# Substitutions in a minibinder against a diguanylate cyclase

The target is a diguanylate cyclase from Massilia.

Target sequence: MYFDSLTGALNREGLRDGLLNKWRYRGPHSDLMAVVFIDLDHFKRVNDTHGHATGDEVLRAFAMSVQRAIRTTDKLVRWGGEEFLIVCLGTSGTEAHGLAEKLRAAMPNQIWPCGQQMTASFGVTALQPGEDIGEAIKRADSALYGAKANGRNCVLSA

Starting minibinder sequence: MDVAGMSRDEKLALLEEAADSPNFSFDAFVAYRTARFSIEHGGGPSSEAERRDVRRQIRSARRLLRRGTLSPRQEEVLRAFLRLMEEAARQ

Backbone model:
Amino acid sequence: MYFDSLTGALNREGLRDGLLNKWRYRGPHSDLMAVVFIDLDHFKRVNDTHGHATGDEVLRAFAMSVQRAIRTTDKLVRWGGEEFLIVCLGTSGTEAHGLAEKLRAAMPNQIWPCGQQMTASFGVTALQPGEDIGEAIKRADSALYGAKANGRNCVLSA
Amino acid sequence: MDVAGMSRDEKLALLEEAADSPNFSFDAFVAYRTARFSIEHGGGPSSEAERRDVRRQIRSARRLLRRGTLSPRQEEVLRAFLRLMEEAARQ
Repeated sequence: MYFDSLTGALNREGLRDGLLNKWRYRGPHSDLMAVVFIDLDHFKRVNDTHGHATGDEVLRAFAMSVQRAIRTTDKLVRWGGEEFLIVCLGTSGTEAHGLAEKLRAAMPNQIWPCGQQMTASFGVTALQPGEDIGEAIKRADSALYGAKANGRNCVLSA
Repeated sequence: MDVAGMSRDEKLALLEEAADSPNFSFDAFVAYRTARFSIEHGGGPSSEAERRDVRRQIRSARRLLRRGTLSPRQEEVLRAFLRLMEEAARQ
């Protein structure tokens, strides 16, 4: 089972198997990879206020918005509850930061199933030469934590 | 080891020590996040959603240990936090 049934995003097992099978981008800069770790701001509040069915609809709406914004070679992963990861193949850290900022900026203007404005926090990094992907993802996770600590609704790169 | 008696800061220090290894793999990162989940959620779930999350993390930890991909130290640390999660699930 490689996909999240609620959102259609890859699950962590699908991500693991894709990394082991070495997903490939065959265009320019094929050795580049960036990752974007994402957490929906105050998502527990949505569940507490509107119930889990509405929270699930918010997750589906978010995943759909991301899928529309990323390339077919990019991979959207639902990490857990309200956490997502984008793996951006053939993509620099600067390009991934731009993607994350585009996603961030679009969220306040979207009509959400909960009837409230939703935002997210983003942690971005690029895979360094020779680096294991686990190290890069941990760095993005730390950047995401920093984004949340800095008031949420922002993008931090590391 | 027994992490139940450790302070939050001691648990976090242990986790970061286990994460500080060469060739920190994807599986190592999954182990790291799974253990951190138990620290961040305190001593047990307070809602049905949290109980489901705890059970999911227990299954994830068990699967990860069966793969045999973690370093001996990472495995030791994950097993200790797994015991903590299992105790929380019984309450």

All structures and binding effects described here come from computational prediction rather than measurement.

1. Aspartate in place of the binder's Arg33 gives a large predicted loss against the starting design. From helix 2, Arg33 forms salt bridges with target Glu83 and Asp141 and rests against Trp79. The variant cannot be placed reliably on the target, so its contacts are unknown, but a short acidic side chain would probably forfeit the bridges and repel both carboxylates.

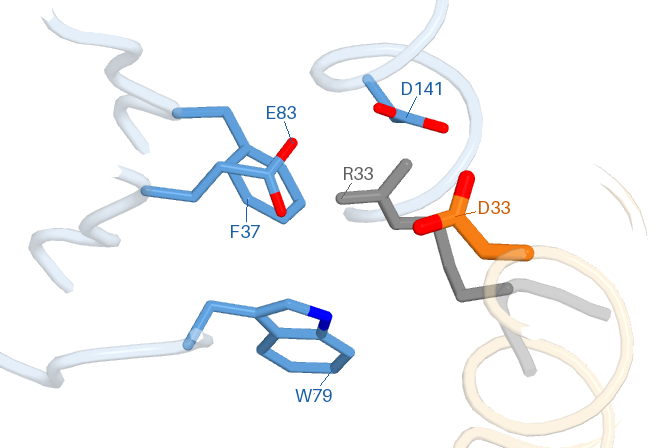
Aspartate (orange) in place of Arg33 (gray), with the variant overlaid on the earlier pose and target Phe37, Trp79, Glu83 and Asp141 in blue. These views use one predicted model apiece and draw its polar contacts as dashes; the text follows the consensus of the predictions, so the two can differ.

2. With alanine in place of binder Arg36, the design ranks far lower than the start. Arg36 lies one helical turn beyond Arg33 and also pairs with target Asp141. No dependable binding arrangement emerges for the variant. A methyl group cannot form a salt bridge, which suggests that this pairing matters even with Arg33 still present.

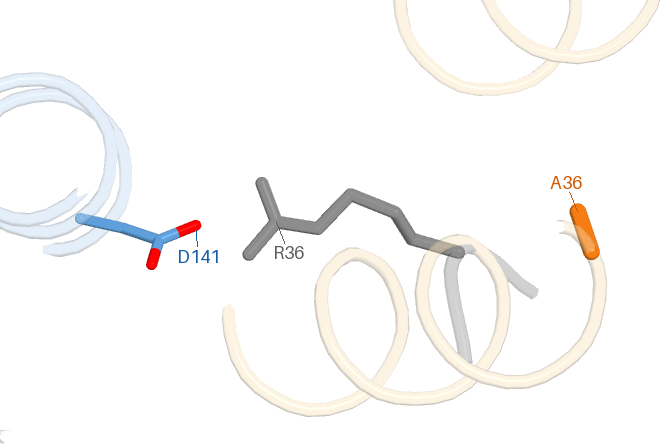
Alanine in place of Arg36, overlaid on the earlier pose beside target Asp141.

3. Serine in place of Ala19, together with tyrosine in place of Arg33, is predicted to diminish binding greatly. In the running best, binder Ala19 on helix 1 lies against target Lys138. Serine adds polarity there, while tyrosine removes the charge facing target Glu83 and Asp141. The variant's position is uncertain, and the effects of the two substitutions cannot be separated.

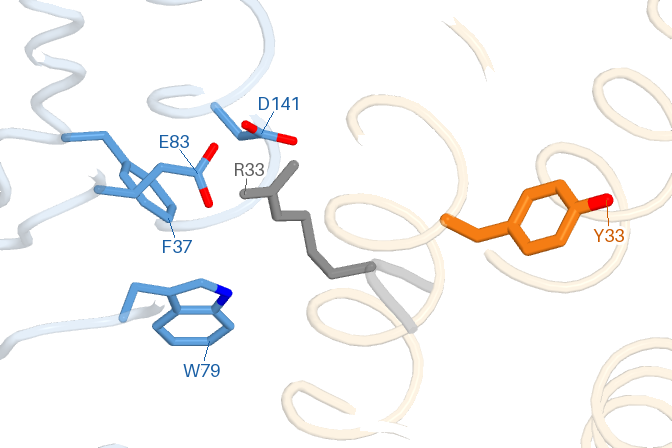
Tyrosine in place of Arg33, superimposed on the earlier pose with target Phe37, Trp79, Glu83 and Asp141.

4. A variant with glutamate in place of Arg36 is predicted to bind far worse. Its contacts are unresolved, but the substitution would turn an attraction to target Asp141 into a repulsion. Since neutral alanine also fares badly here, loss of the arginine's salt bridge is the simplest explanation for both results.

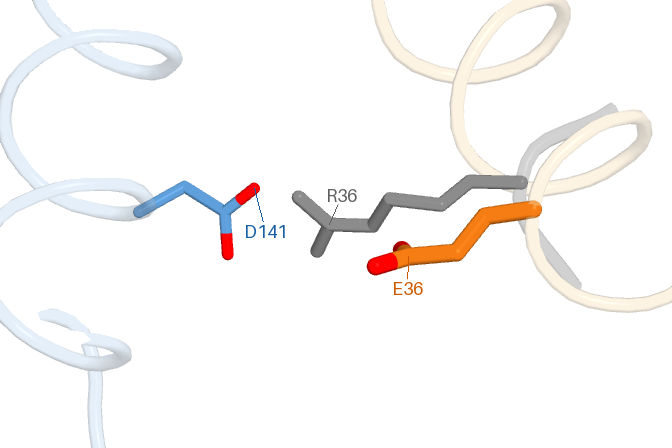
Glutamate in place of Arg36, overlaid on the earlier pose next to target Asp141.

5. With aspartate in place of Glu16 and asparagine in place of Arg33, the modelled interface deteriorates sharply. Binder Glu16, on helix 1, pairs with target Lys138, which the shorter aspartate may struggle to reach. Asparagine offers target Glu83 and Asp141 no positive charge. Either substitution could be responsible, and there is no trustworthy model of the complex to inspect. The starting design remains the running best.

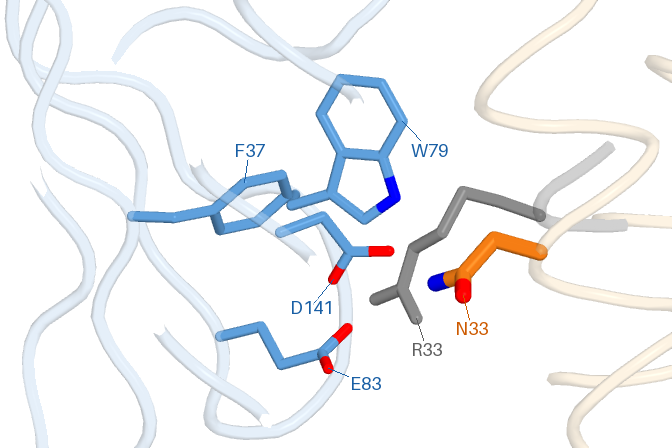
Asparagine in place of Arg33, laid over the earlier pose with target Phe37, Trp79, Glu83 and Asp141.

6. Arginine in place of both Asn23 and Gln91 is predicted to boost binding, and this variant becomes the running best. Neither original loop residue keeps up a contact with the target. Arg23 now grazes target Asp132 and Glu135, while Arg91 has no lasting partner. Binder Phe24 gains a main-chain hydrogen bond with target Gly134, although binder Phe26 loses its backbone hydrogen bond to target Asp132 and binder Arg33 sits less snugly against target Asp141. Positive charge near an acidic patch plausibly helps, but neither substitution is tested alone.

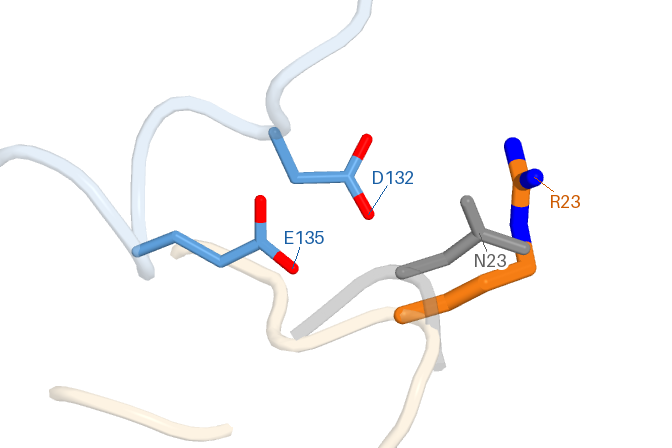
Arginine in place of Asn23, with target Asp132 and Glu135.

7. Leucine in place of Glu16 ranks far lower than the new running best. The salt bridge to target Lys138 disappears, and leucine finds no consistent contact. Binder Phe24 also loses its hydrogen bond with target Gly134, and binder Phe26 trades target Leu20 for Leu19. Closer packing of binder Arg63 against target Glu13 apparently does not compensate, suggesting that the charge pair helps to seat helix 1.

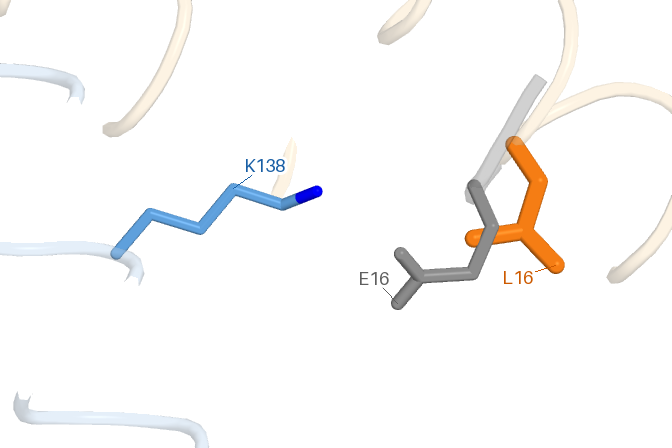
Leucine in place of Glu16, with target Lys138.

8. Combining alanine in place of Ser25 with leucine in place of Phe81 produces a large predicted loss. Binder Ser25, in a loop, only brushes target Asp132 and Gly134, and binder Phe81, on helix 4, has no sustained target contact. The variant has no well-defined placement. These contacts do not explain the result, though a disturbance of the binder's own loop or fold is possible.

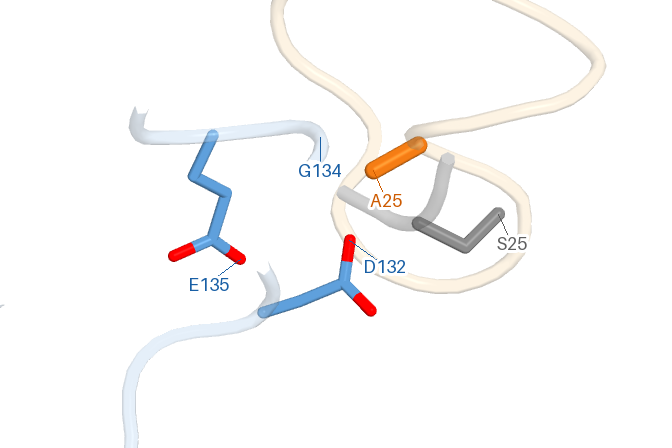
Alanine in place of Ser25, with target Asp132, Gly134 and Glu135.

9. Tyrosine in place of Arg33 and methionine in place of Arg67 yield a design predicted to bind far worse. In the running best, binder Arg33 pairs with target Glu83 and Asp141, and binder Arg67, on helix 3, with target Glu13. The new contacts cannot be assigned, but neither neutral replacement can make a salt bridge, so both may contribute.

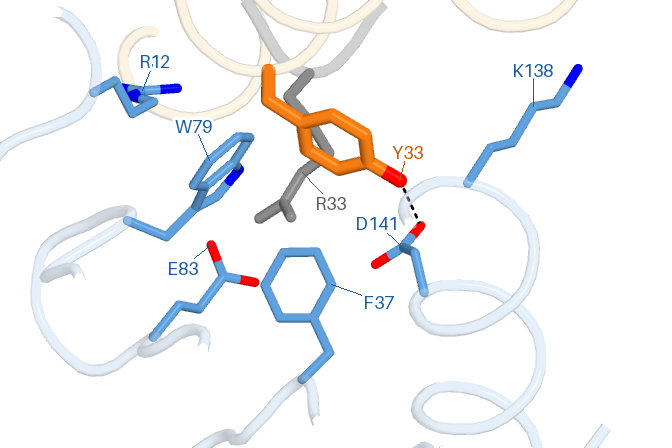
Tyrosine in place of Arg33, with target residues including Trp79, Glu83 and Asp141.

10. Methionine in place of Phe24 leaves the ranking essentially unchanged, and the running best keeps phenylalanine. Both loop side chains lie against target Gly134, Glu135 and Lys138. Methionine retains the main-chain hydrogen bond with Glu135 but not the one with Gly134, while binder Arg23 gains a salt bridge to target Asp132. A sizeable nonpolar side chain seems sufficient here, with or without a ring.

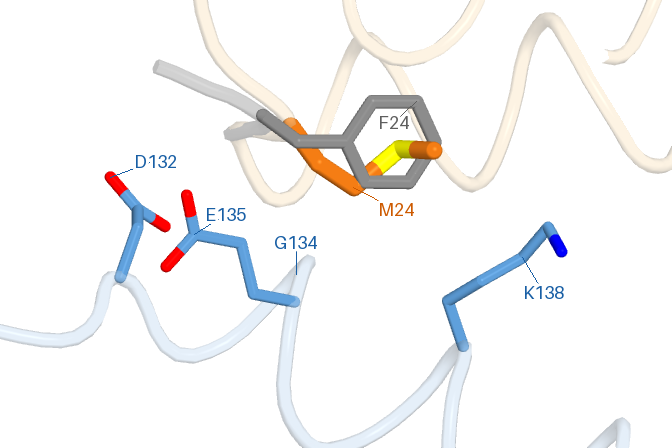
Methionine in place of Phe24, with target Asp132, Gly134, Glu135 and Lys138.

11. With lysine in place of Arg67, the modelled interface deteriorates greatly. The binder's arginine bridges to target Glu13 and lies against target Arg16 despite their shared charge. Lysine loses both the bridge and the packing, yet stays near the positive Arg16. Arginine's longer reach and flat guanidinium group probably matter, so conserving charge need not conserve an interaction.

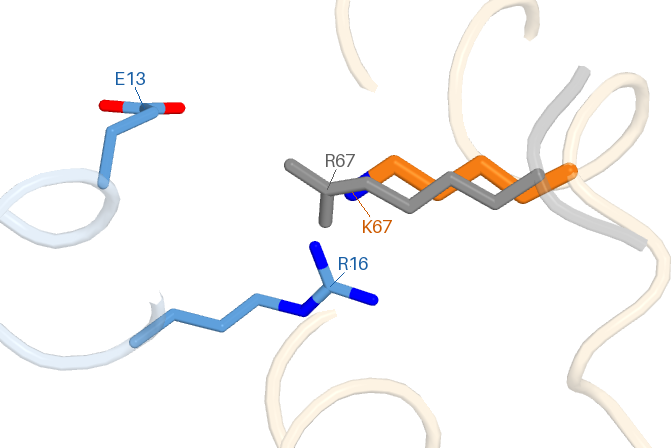
Lysine in place of Arg67, with target Glu13 and Arg16.

12. Aspartate in place of Phe24 is predicted to diminish binding severely. Packing against target Gly134, Glu135 and Lys138 vanishes along with the main-chain hydrogen bonds, and the aspartate pairs with target Arg16 instead. Binder Ser25 gains a hydrogen bond to target Asp132, but binder Glu16 and Tyr32 both let go of target Lys138. The binder appears to shift, gaining a salt bridge at the expense of a broader fit.

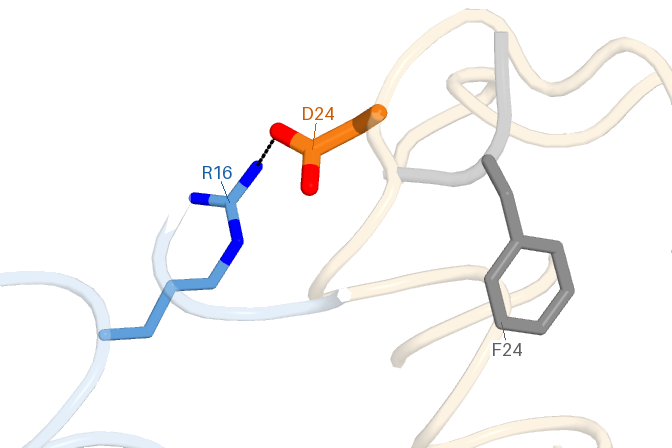
Aspartate in place of Phe24, with target Arg16 and the earlier binder overlaid on the new pose.

13. A design with valine in place of Ala19 and lysine in place of Val30 ranks far lower. Binder Val30, on helix 2, provides a nonpolar contact with target Trp79. Lysine would bring positive charge toward target Arg12 and Arg16, while valine could crowd the binder's helix 1. With both substitutions present and no convincing bound arrangement, either explanation is tentative.

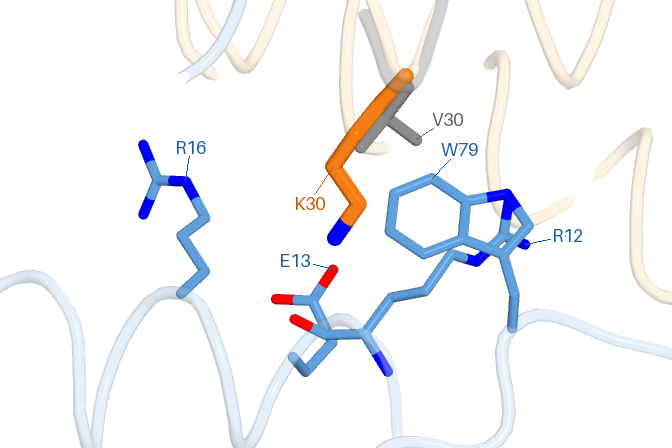
Lysine in place of Val30, overlaid on the earlier pose with target Arg12, Glu13, Arg16 and Trp79.

14. Tyrosine in place of both Phe26 and Arg33 brings a large predicted loss. Binder Phe26, on helix 2, nestles among target Leu15, Arg16, Leu20, Trp79 and Ile137, a largely nonpolar pocket where a hydroxyl could be costly to bury. The variant's placement is unclear, however, and every variant lacking Arg33 has fared badly, so this result does not establish whether position 26 tolerates tyrosine.

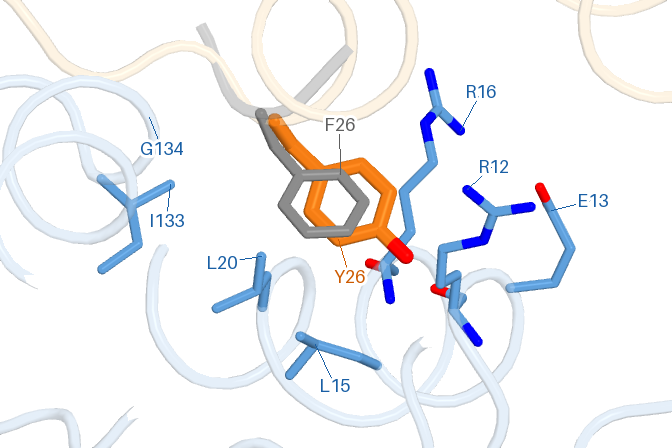
Tyrosine in place of Phe26, superimposed on the earlier pose with target residues including Leu15, Arg16 and Leu20.

15. With glutamate in place of Gln57, the modelled interface improves, and the substitution joins Arg23 and Arg91 in the running best. The glutamine on helix 3 has no regular partner on the target, whereas glutamate forms a salt bridge with target Arg12. Binder Glu50 also pairs with target Lys44, and binder Arg56 settles against target Gly80, though near the like-charged Arg12. Adding a charge with little change in size seems to draw more of helix 3 into the interface.

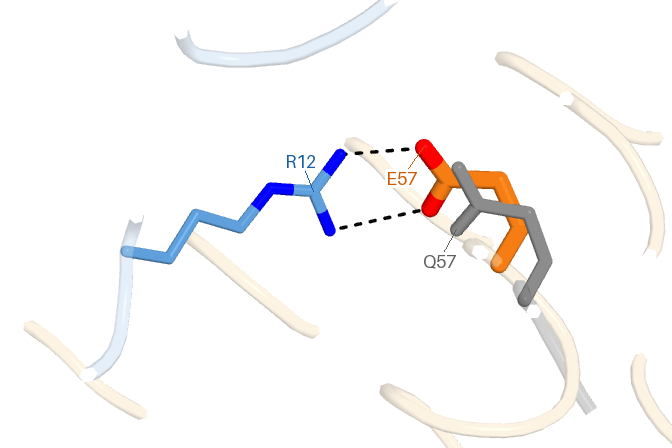
Glutamate in place of Gln57, with target Arg12.

16. Threonine in place of Phe29 gives a variant predicted to bind worse than this running best. From helix 2, the binder's ring spans target Phe37, Trp79, Ile137, Lys138 and Asp141. Threonine reaches only Gly134 and Ile137, hydrogen bonding to the Gly134 backbone. Binder Arg33 gains contact with target Phe37, but hydrogen bonds from binder Phe24 to target Glu135 and binder Ser60 to target Arg12 are lost. The new polar contact probably cannot repay the missing aromatic surface.

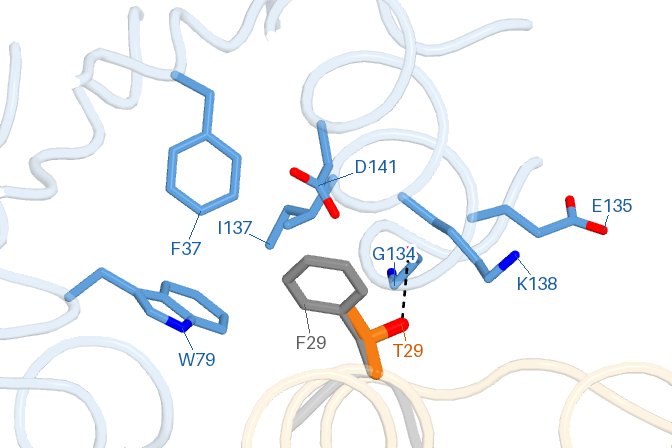
Threonine in place of Phe29, with target residues including Phe37, Trp79, Gly134 and Ile137.

17. Arginine in place of Tyr32 ranks far lower. The tyrosine on helix 2 rests against target Lys138, whereas arginine sets a positive charge beside it. Binder Glu16 loses its salt bridge to that lysine, and binder Phe24 and Ser60 lose their hydrogen bonds to target Glu135 and Arg12, respectively. Local repulsion may therefore unsettle distant parts of the interface.

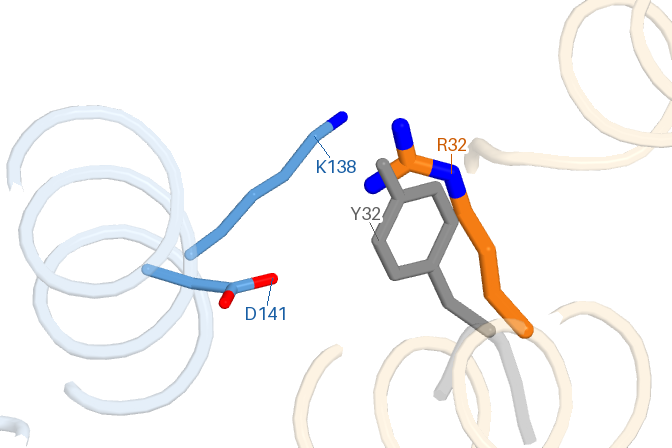
Arginine in place of Tyr32, with target Lys138 and Asp141.

18. Aspartate in place of Phe26, with histidine in place of Asp53, is predicted to diminish binding greatly. Binder Phe26 fills the pocket around target Leu15, Leu20 and Trp79, while binder Asp53, on helix 3, only skims target Gly81. Putting a carboxylate in that nonpolar pocket is a plausible cause, but the variant cannot be positioned with any certainty and neither substitution is isolated.

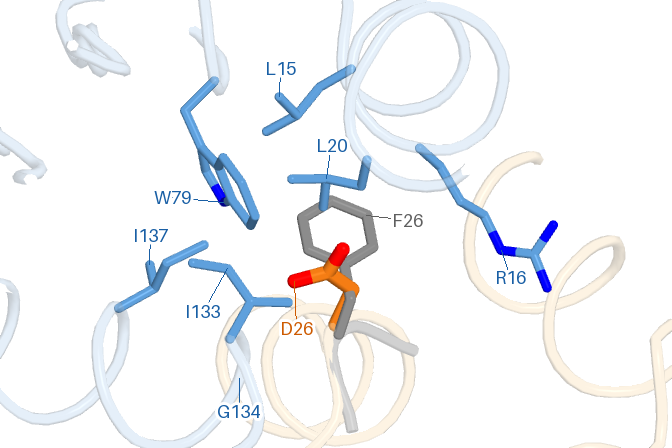
Aspartate in place of Phe26, overlaid on the earlier pose with target residues including Leu15, Leu20, Trp79 and Ile137.

The best design overall is variant 15, which ranks far higher than the start. It carries arginine in place of Asn23 and Gln91, and glutamate in place of Gln57, and its interface is predicted with confidence.

Final sequence: MDVAGMSRDEKLALLEEAADSPRFSFDAFVAYRTARFSIEHGGGPSSEAERRDVRREIRSARRLLRRGTLSPRQEEVLRAFLRLMEEAARR

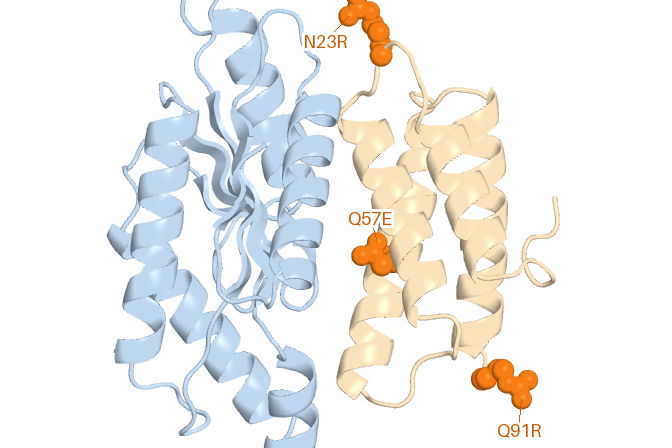
The final complex, with the target in pale blue, the binder in pale orange and the side chains that differ from the start as orange spheres.

Against this target, the predictions favor a nonpolar centre surrounded by matched charges. Binder Phe26, Phe29 and Val30 cover the surface around target Trp79, with a large ring preferred over threonine at position 29. Binder position 24 accepts phenylalanine or methionine against target Gly134, Glu135 and Lys138. That lysine is best served by the binder's Glu16 and Tyr32.

Around this centre, the favored binder keeps arginines at 33 and 36 for the acidic patch of target Glu83 and Asp141, and arginine at 67, alongside the untested Arg63, for target Glu13. Glutamate at 57 adds a pairing with target Arg12, and arginines at 23 and 91 are favored together, with only the former near the target. The predictions argue against removing the established salt bridges, exchanging the binder's Arg67 even for lysine, placing positive charge beside target Lys138, or introducing charged side chains at the nonpolar contacts.